# Fitting a two-helix minibinder to a SKP1-like protein

Our target is a SKP1-like protein from flowering plants (Mesangiospermae), possibly a single domain of it. Its site is mostly helical, with hydrophobic patches bordered by charged side chains.

Target sequence: MITLKSSDGEEFQIEEAVAMELQTIRHMIEDDCADNGIPLPNVDSKILSKVIEYCKKHVQASPKPTESGTSSSTSTAAAAPAEDLKSFDAEFVKVDQATLFDLILAANYLNIKGLLDLTCQTVADMIKGKTPEEIRKTFNIKNDFTPEEKAEIRRENQWAFE

Starting binder: SEKEKEKEKEKEKEKEEFILEVVLIFRRAFEKKIEKKLAANKGGGGKEDEEEAEKLIKESLRYLMRVVKKIL

The predicted pose of the binder on its target:
């Protein structure tokens, strides 16, 4: 069991297999440096609980054939079919847009590729066919950058125009 | 034809303007989330936290835009 501490002080006890999905902390687990819990200063308890929910479902659905000396971890449930994961993922991202952006930040911080792909694709689907004004309304974003700030952001993100 | 070249050039400019607006929107969305976290942690090592937050915003924006551009 691995203990995670959210930014607001909540503790979550999860199985090591689930914790290994958080690639940012893998080295602490592999080096046995997690005895006092692993602090996650950038993820609050609301978002961390959702991240753990995602990881538990996806670990359960795709257990590795060779387990790290714990064969009984699969004795209670069979691997979920791919269609169950699709249904889970679709329901998982039925959240408000504010939570969706929090999940993107958390997935990037914790380096959870599957969650990052899922949440980013959800945002892409939400903006498909919309004008910038409609997108601003969707995400409650004001158009308040100055011309100088817009120019700076354009220079910083030239890769987006290539 | 000259007309088709002008149409294609105008379409490319419109796409670039759309991409810029989406970048600006997403950048602001991530900033709003990070600003709340930075305000909560103001007592702890300020400048280094701001640099880490900026890095996270940039990386998240880059990844999101890579996905979004596939549908543009």
């Amino acid at each position: 069991m691995i203990t995670l501490k959210s930014s607001d002080g909540e503790e979550f006890q999860i199985e090591e297999a689930v914790a290994m999905e958080l690639q940012t902390i893998r080295h602490m687990i592999e080096d046995d440096c997690a005895d006092n819990g692993i602090p996650l200063p950038n993820v609050d308890s609301k978002i961390l609980s959702k991240v753990i929910e995602y990881c538990k479902k996806h670990v359960q659905a795709s257990p590795k054939p060779t387990e790290s000396g714990t064969s009984s971890s699969t004795s209670t449930a069979a691997a979920a079919p791919a269609e169950d994961l699709k249904s889970f993922d679709a329901e998982f991202v039925k959240v408000d847009q504010a939570t969706l952006f929090d999940l993107i930040l958390a997935a990037n911080y914790l380096n959870i590729k599957g969650l990052l792909d899922l949440t980013c694709q959800t945002v892409a689907d939400m903006i498909k066919g919309k004008t910038p004004e409609e997108i601003r309304k969707t995400f409650n974003i004001k158009n308040d950058f100055t011309p100088e700030e817009k120019a700076e952001i354009r220079r910083e993100n030239q890769w987006a125009f290539e | 034809s000259e007309k088709e070249k002008e149409k294609e050039k105008e379409k490319e400019k419109e796409k670039e303007e759309f991409i810029l607006e989406v970048v600006l929107i997403f950048r602001r969305a991530f900033e709003k989330k990070i600003e709340k976290k930075l305000a909560a942690n103001k007592g702890g090592g300020g400048k280094e936290d701001e640099e880490e937050a900026e890095k996270l915003i940039k990386e998240s924006l880059r990844y999101l835009m890579r996905v979004v551009k596939k549908i543009l």

Every structure and binding change here is a computational prediction, not an observation. Each trial mutates the best design so far, the parent. Residues numbered above 72 are the target's; lower numbers are the binder's unless I say otherwise.

## Trial 1

The predicted binding verdict for I25->E + L56->M + V67->N: worsened. I25 lies against the target's P132, I135, R136 and I141, and glutamate keeps only I141. M56 lets go of L105, and N67 of Q121. A charge probably suits that largely nonpolar patch poorly, though all three mutations may contribute.

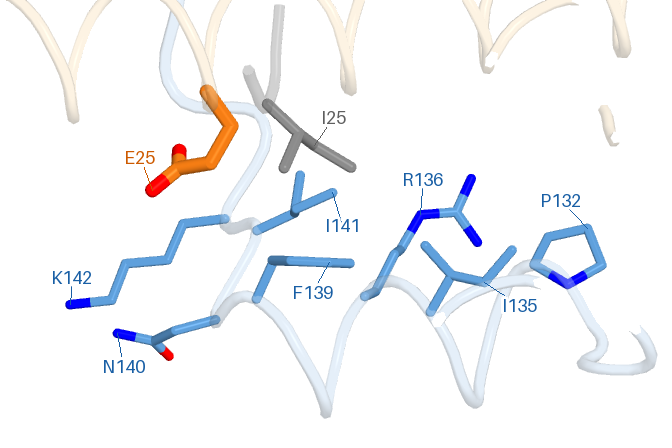
I25->E near target P132, I135 and I141, with the old side chain gray, the new one orange and target residues blue. These views use one predicted model apiece and draw its polar contacts as dashes; the text goes by what most predictions agree on, which may be fewer bonds.

## Trial 2

The binder bearing F18->Q + L20->S + R27->L + K58->V underperforms the parent in the model. Q18 loses the target's I135, and S20 loses R154. L27 gains packing against F145 and I153, while V58 makes no lasting contact. Turning two hydrophobic side chains polar plausibly outweighs that gain.

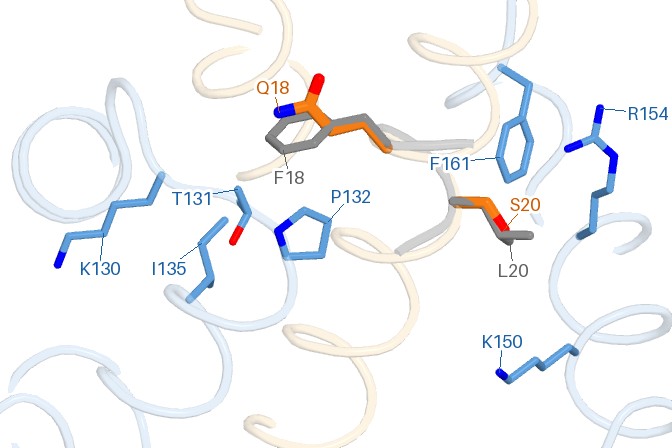
L20->S and F18->Q near target P132, I135, R154 and F161.

## Trial 3

Per the model, F30->Y + L56->A + Y63->L + V68->T probably lowers affinity, and by a lot. Y30 loses the target's I104, A56 only grazes the surface leucine covered, and T68 loses A124. L63 trades D117 for N108. Thinner packing at several neighboring spots may explain the large drop.

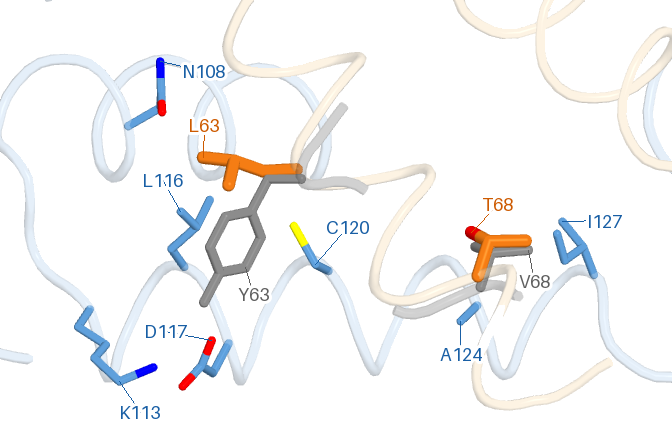
Y63->L and V68->T near target N108, D117, A124 and I127.

## Trial 4

With L20->F + K33->R + I71->L, predicted binding comes out stronger than for the parent. F20 keeps the target's R154 and F161 and adds K150, whose long carbon chain can rest against a ring. R33 retains the D102 salt bridge but loses F101 and L105, and L71 loses K128. The contacts suggest F20 helps, without isolating it. We carry all three forward.

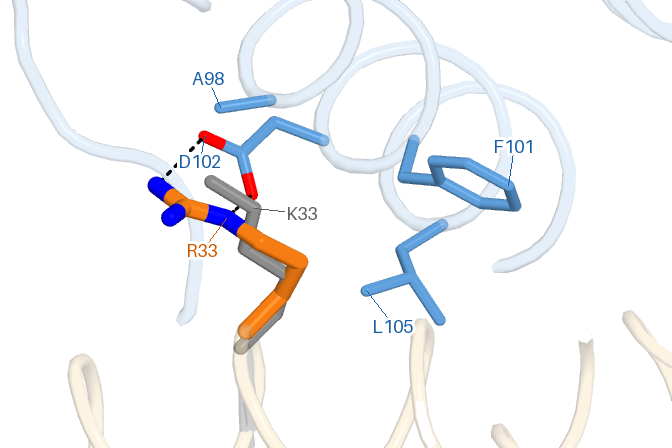
K33->R near target A98, F101, D102 and L105.

## Trial 5

The binder with V23->I + I34->V + Y63->Q + L64->M matches the parent in predicted binding, so the parent stays, as after any tie. I23 adds the target's F161, M64 adds A124, and V34 still meets L105. Q63 keeps L116 but drops the D117 hydrogen bond. These changes may be minor, or may cancel.

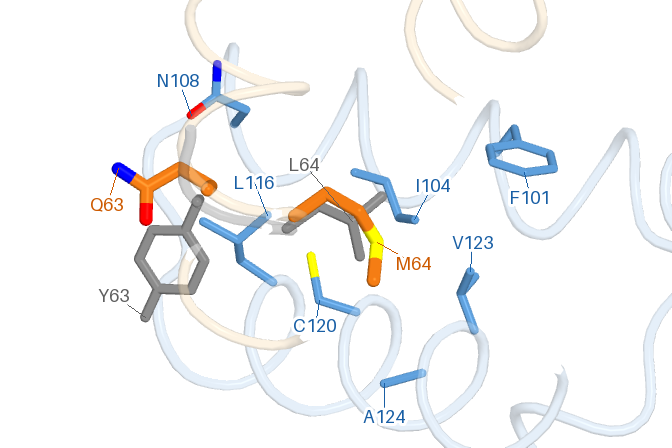
L64->M and Y63->Q near target L116, C120, V123 and A124.

## Trial 6

For F20->P + E21->F + K32->I, the computed verdict is weaker binding. P20 loses the target's K150, and proline tends to disturb a helix. F21 gains I135 but gives up the R136 salt bridge, while I32 cannot make lysine's hydrogen bond to the N140 backbone. Any of these could matter.

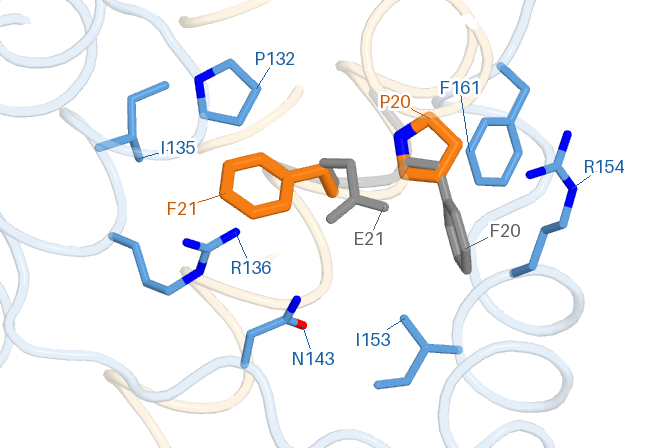
E21->F and F20->P near target I135, R136, R154 and F161.

## Trial 7

The binder bearing E17->K + F18->Y + I19->V + Y63->R is predicted to perform like the parent. K17 loses a salt bridge to the target's R154, and R63 loses the D117 hydrogen bond. Y18 exchanges I135 for T131 and a hydrogen bond to the K130 backbone; V19 keeps A160 and F161. Neither lost polar link looks essential.

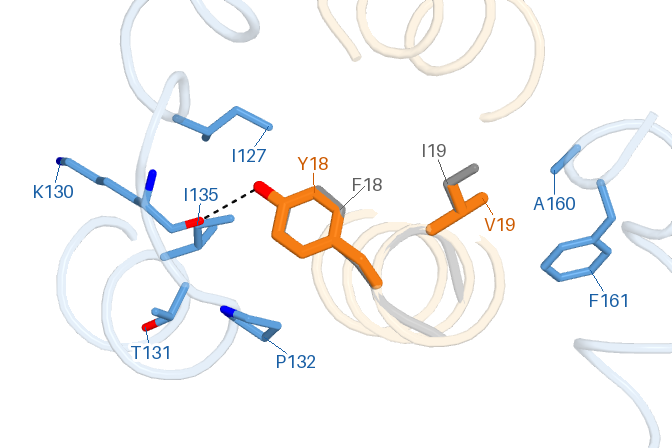
F18->Y and I19->V near target K130, P132, A160 and F161.

## Trial 8

Per the model, F20->Y + E31->W + S60->V probably lowers affinity. Y20 swaps the target's K150 for I153, and W31 loses F145. V60 packs against I104, L105 and N108 but lacks the hydroxyl that bonded to N108. Extra hydrophobic contact apparently fails to repay these losses.

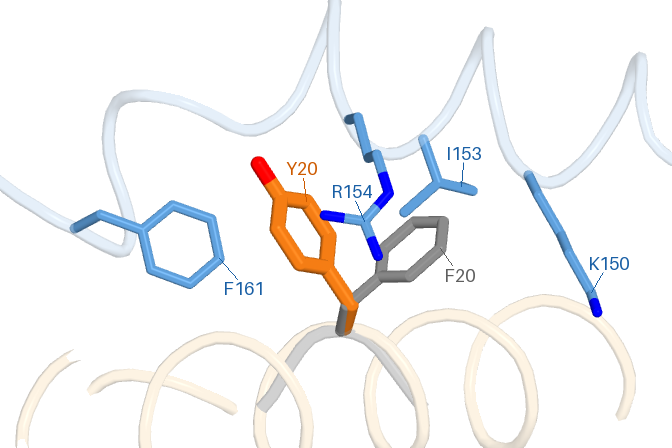
F20->Y near target K150, I153, R154 and F161.

## Trial 9

With K37->Q + L56->V + E59->N, modelled binding comes out about equal to the parent's. V56 keeps the target's L105 while losing N108 and Y109. N59 loses a backbone hydrogen bond to N108, and position 37 stays peripheral. So position 56 seems to tolerate some shrinking, perhaps provided it still covers L105.

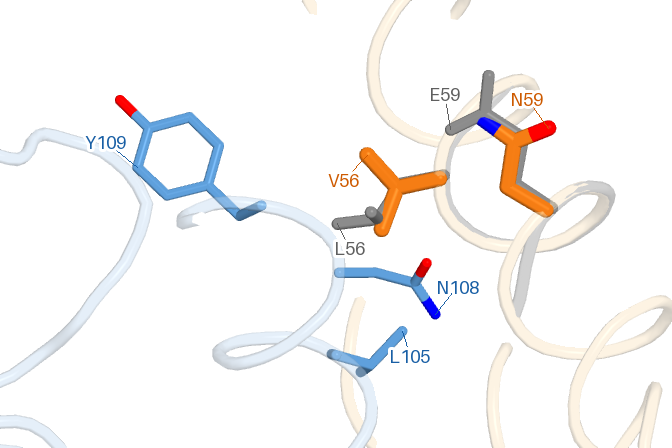
L56->V and E59->N near target L105, N108 and Y109.

## Trial 10

The binder with L24->A + N41->Y + L61->H + Y63->D is predicted to underperform the parent. A24 keeps the target's F145 but no longer reaches K150 or I153, and H61 only brushes N157. D63 hydrogen-bonds to N108 instead of the similarly acidic D117. Binder Y41 gains hydrogen bonds to target P41 and N42, but lost packing or charge repulsion may count for more.

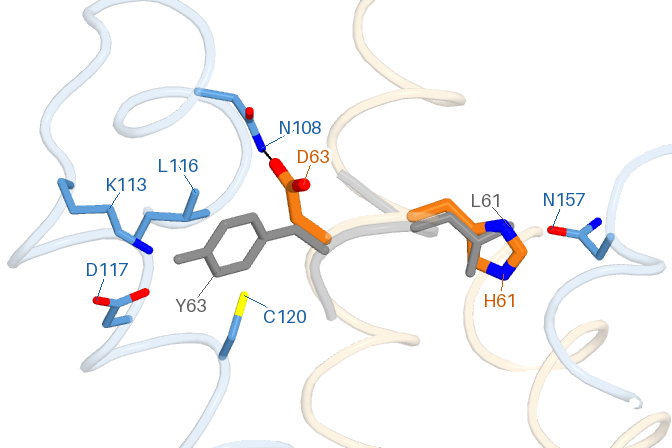
Y63->D and L61->H near target N108, L116, D117 and N157.

## Trial 11

The predicted binding verdict for E31->Q + L61->F + Y63->F + K69->E: greatly worsened. K69 donates hydrogen bonds to the backbone of the target's A160 and E162; glutamate cannot, and may be repelled by that acidic chain end. Q31 loses F145, F63 trades the D117 hydrogen bond for C120, and F61 brings a bulky ring against N157. We cannot separate these effects.

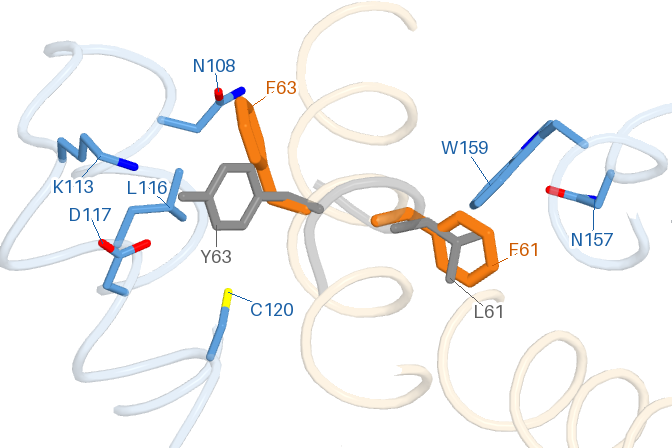
Y63->F and L61->F near target L116, D117, C120 and N157.

## Trial 12

The binder bearing E17->Y + R62->W + K69->A performs like the parent in the model. Y17 loses the salt bridge to the target's R154, W62 stays on W159, and A69 has no persistent contact. Notice that lysine's hydrogen bonds look dispensable here. The previous drop therefore more likely reflects the negative charge or the accompanying mutations.

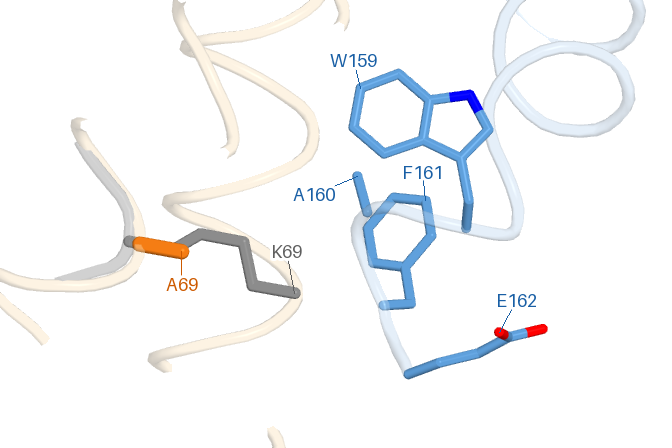
K69->A near target W159, A160, F161 and E162.

## Trial 13

Per the model, V23->I + A29->I + E59->S + V67->K probably boosts affinity. I29 keeps the target's F101 and I141 and adds F139, plausibly filling hydrophobic space that alanine leaves open. K67 preserves packing against C120 and Q121 while its charged tip pairs with D117. S59 hydrogen-bonds to N108, previously a backbone contact, and I23 stays on N157. The gain belongs to the set, and all four enter the new parent.

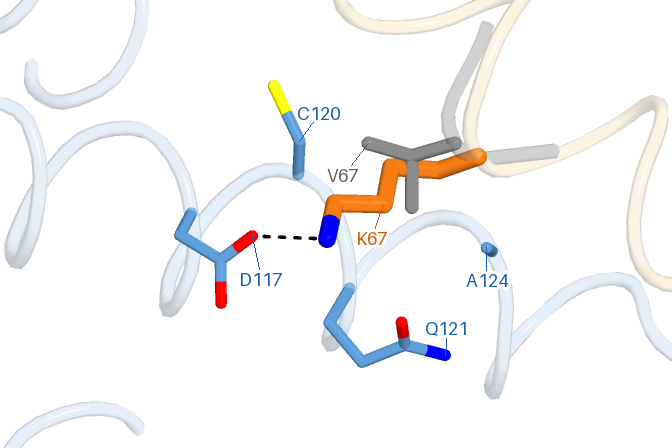
V67->K near target D117, C120, Q121 and A124.

## Trial 14

With E16->N + F18->Y + E54->D + Y63->Q, computed binding comes out level with the parent's. N16 and Q63 keep the target's F161 and L116, respectively. Y18 again trades I135 for the K130 backbone. D54 leaves a negative charge beside E156, and a new salt bridge from binder K58 to E156 brings no evident net benefit.

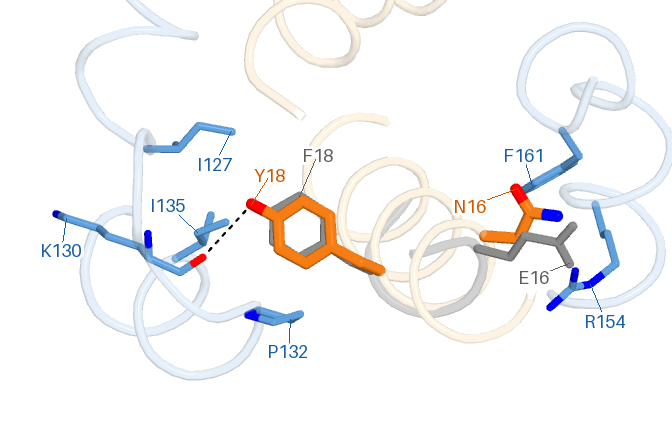
F18->Y and E16->N near target K130, P132, I135 and F161.

## Trial 15

The binder with F20->V + E21->K + L24->I + K67->H is predicted to match the parent. V20 retains the target's K150, R154 and F161, and I24 adds E149 to leucine's contacts. K21 and H67 lose the salt bridges to R136 and D117, though H67 keeps its packing. Perhaps surface coverage matters more here than either charge pair.

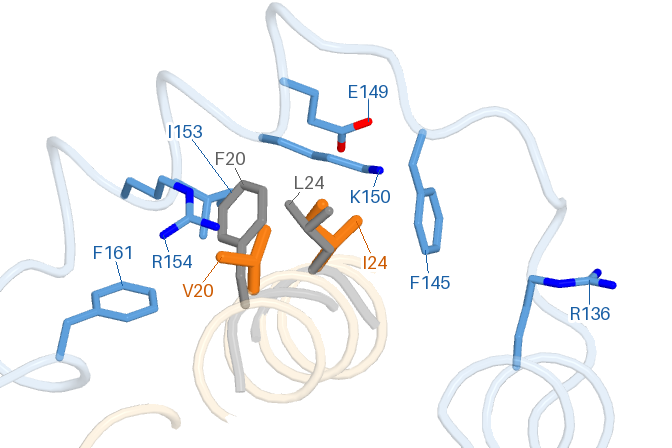
L24->I and F20->V near target F145, K150, I153 and F161.

## Trial 16

For K15->R + A40->K + Y63->L, the predicted binding verdict is steady. Positions 15 and 40 make no stable target contact before or after. L63 keeps L116 and adds N108. Because leucine is tolerated here, trial 3's large drop more likely comes from its other mutations, although the parent differs.

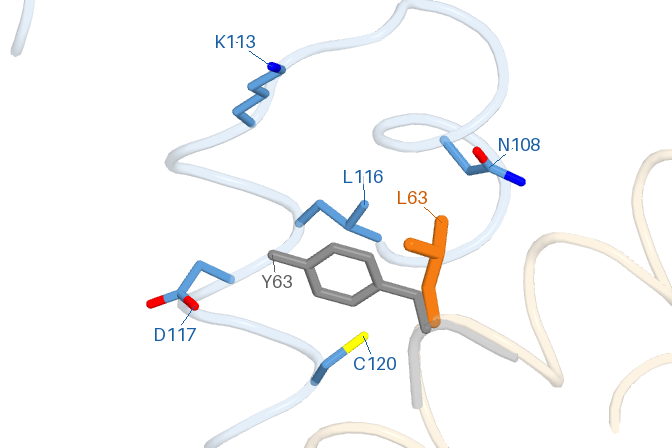
Y63->L near target N108, L116, D117 and C120.

## What this target wants

Our best design comes from trial 13 and carries L20->F + V23->I + A29->I + K33->R + E59->S + V67->K + I71->L. It is predicted to bind better than the start, with a confidently modelled interface.

Final binder: SEKEKEKEKEKEKEKEEFIFEVILIFRRIFEKRIEKKLAANKGGGGKEDEEEAEKLIKSSLRYLMRKVKKLL

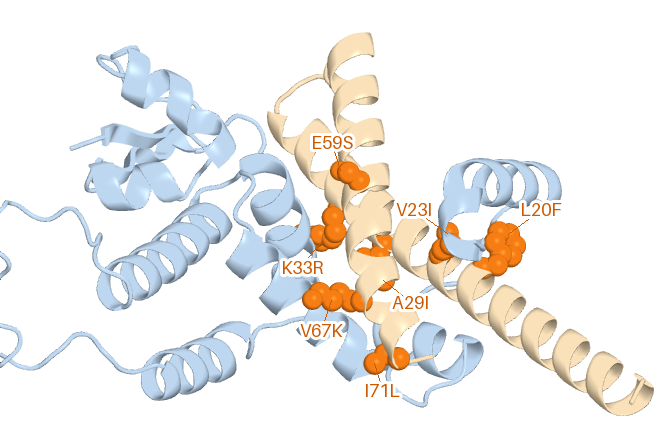
The final complex, target pale blue and binder pale orange, with side chains that differ from the start as orange spheres.

Since mutations always arrive together, our lessons are inferences. On the binder's first helix, the predictions favor a continuous hydrophobic face: phenylalanine or valine at 20 reaching K150, leucine or isoleucine at 24, isoleucines at 25 and 29 around I141, and phenylalanines at 26 and 30 against F101. Position 18 accepts phenylalanine or tyrosine.

On the second helix, they favor nonpolar side chains at 56, 64 and 68, covering the target's L105, V123 and A124. Serines at 59 and 60 suit N108, and lysine or histidine at 67 reaches D117. Position 63 accepts several side chains, all touching L116.

The predictions disfavor combinations that strip packing from 24, 25, 30 or 68, put serine, proline or tyrosine at 20, place a ring at 61, or introduce an acid at 25, 63 or 69.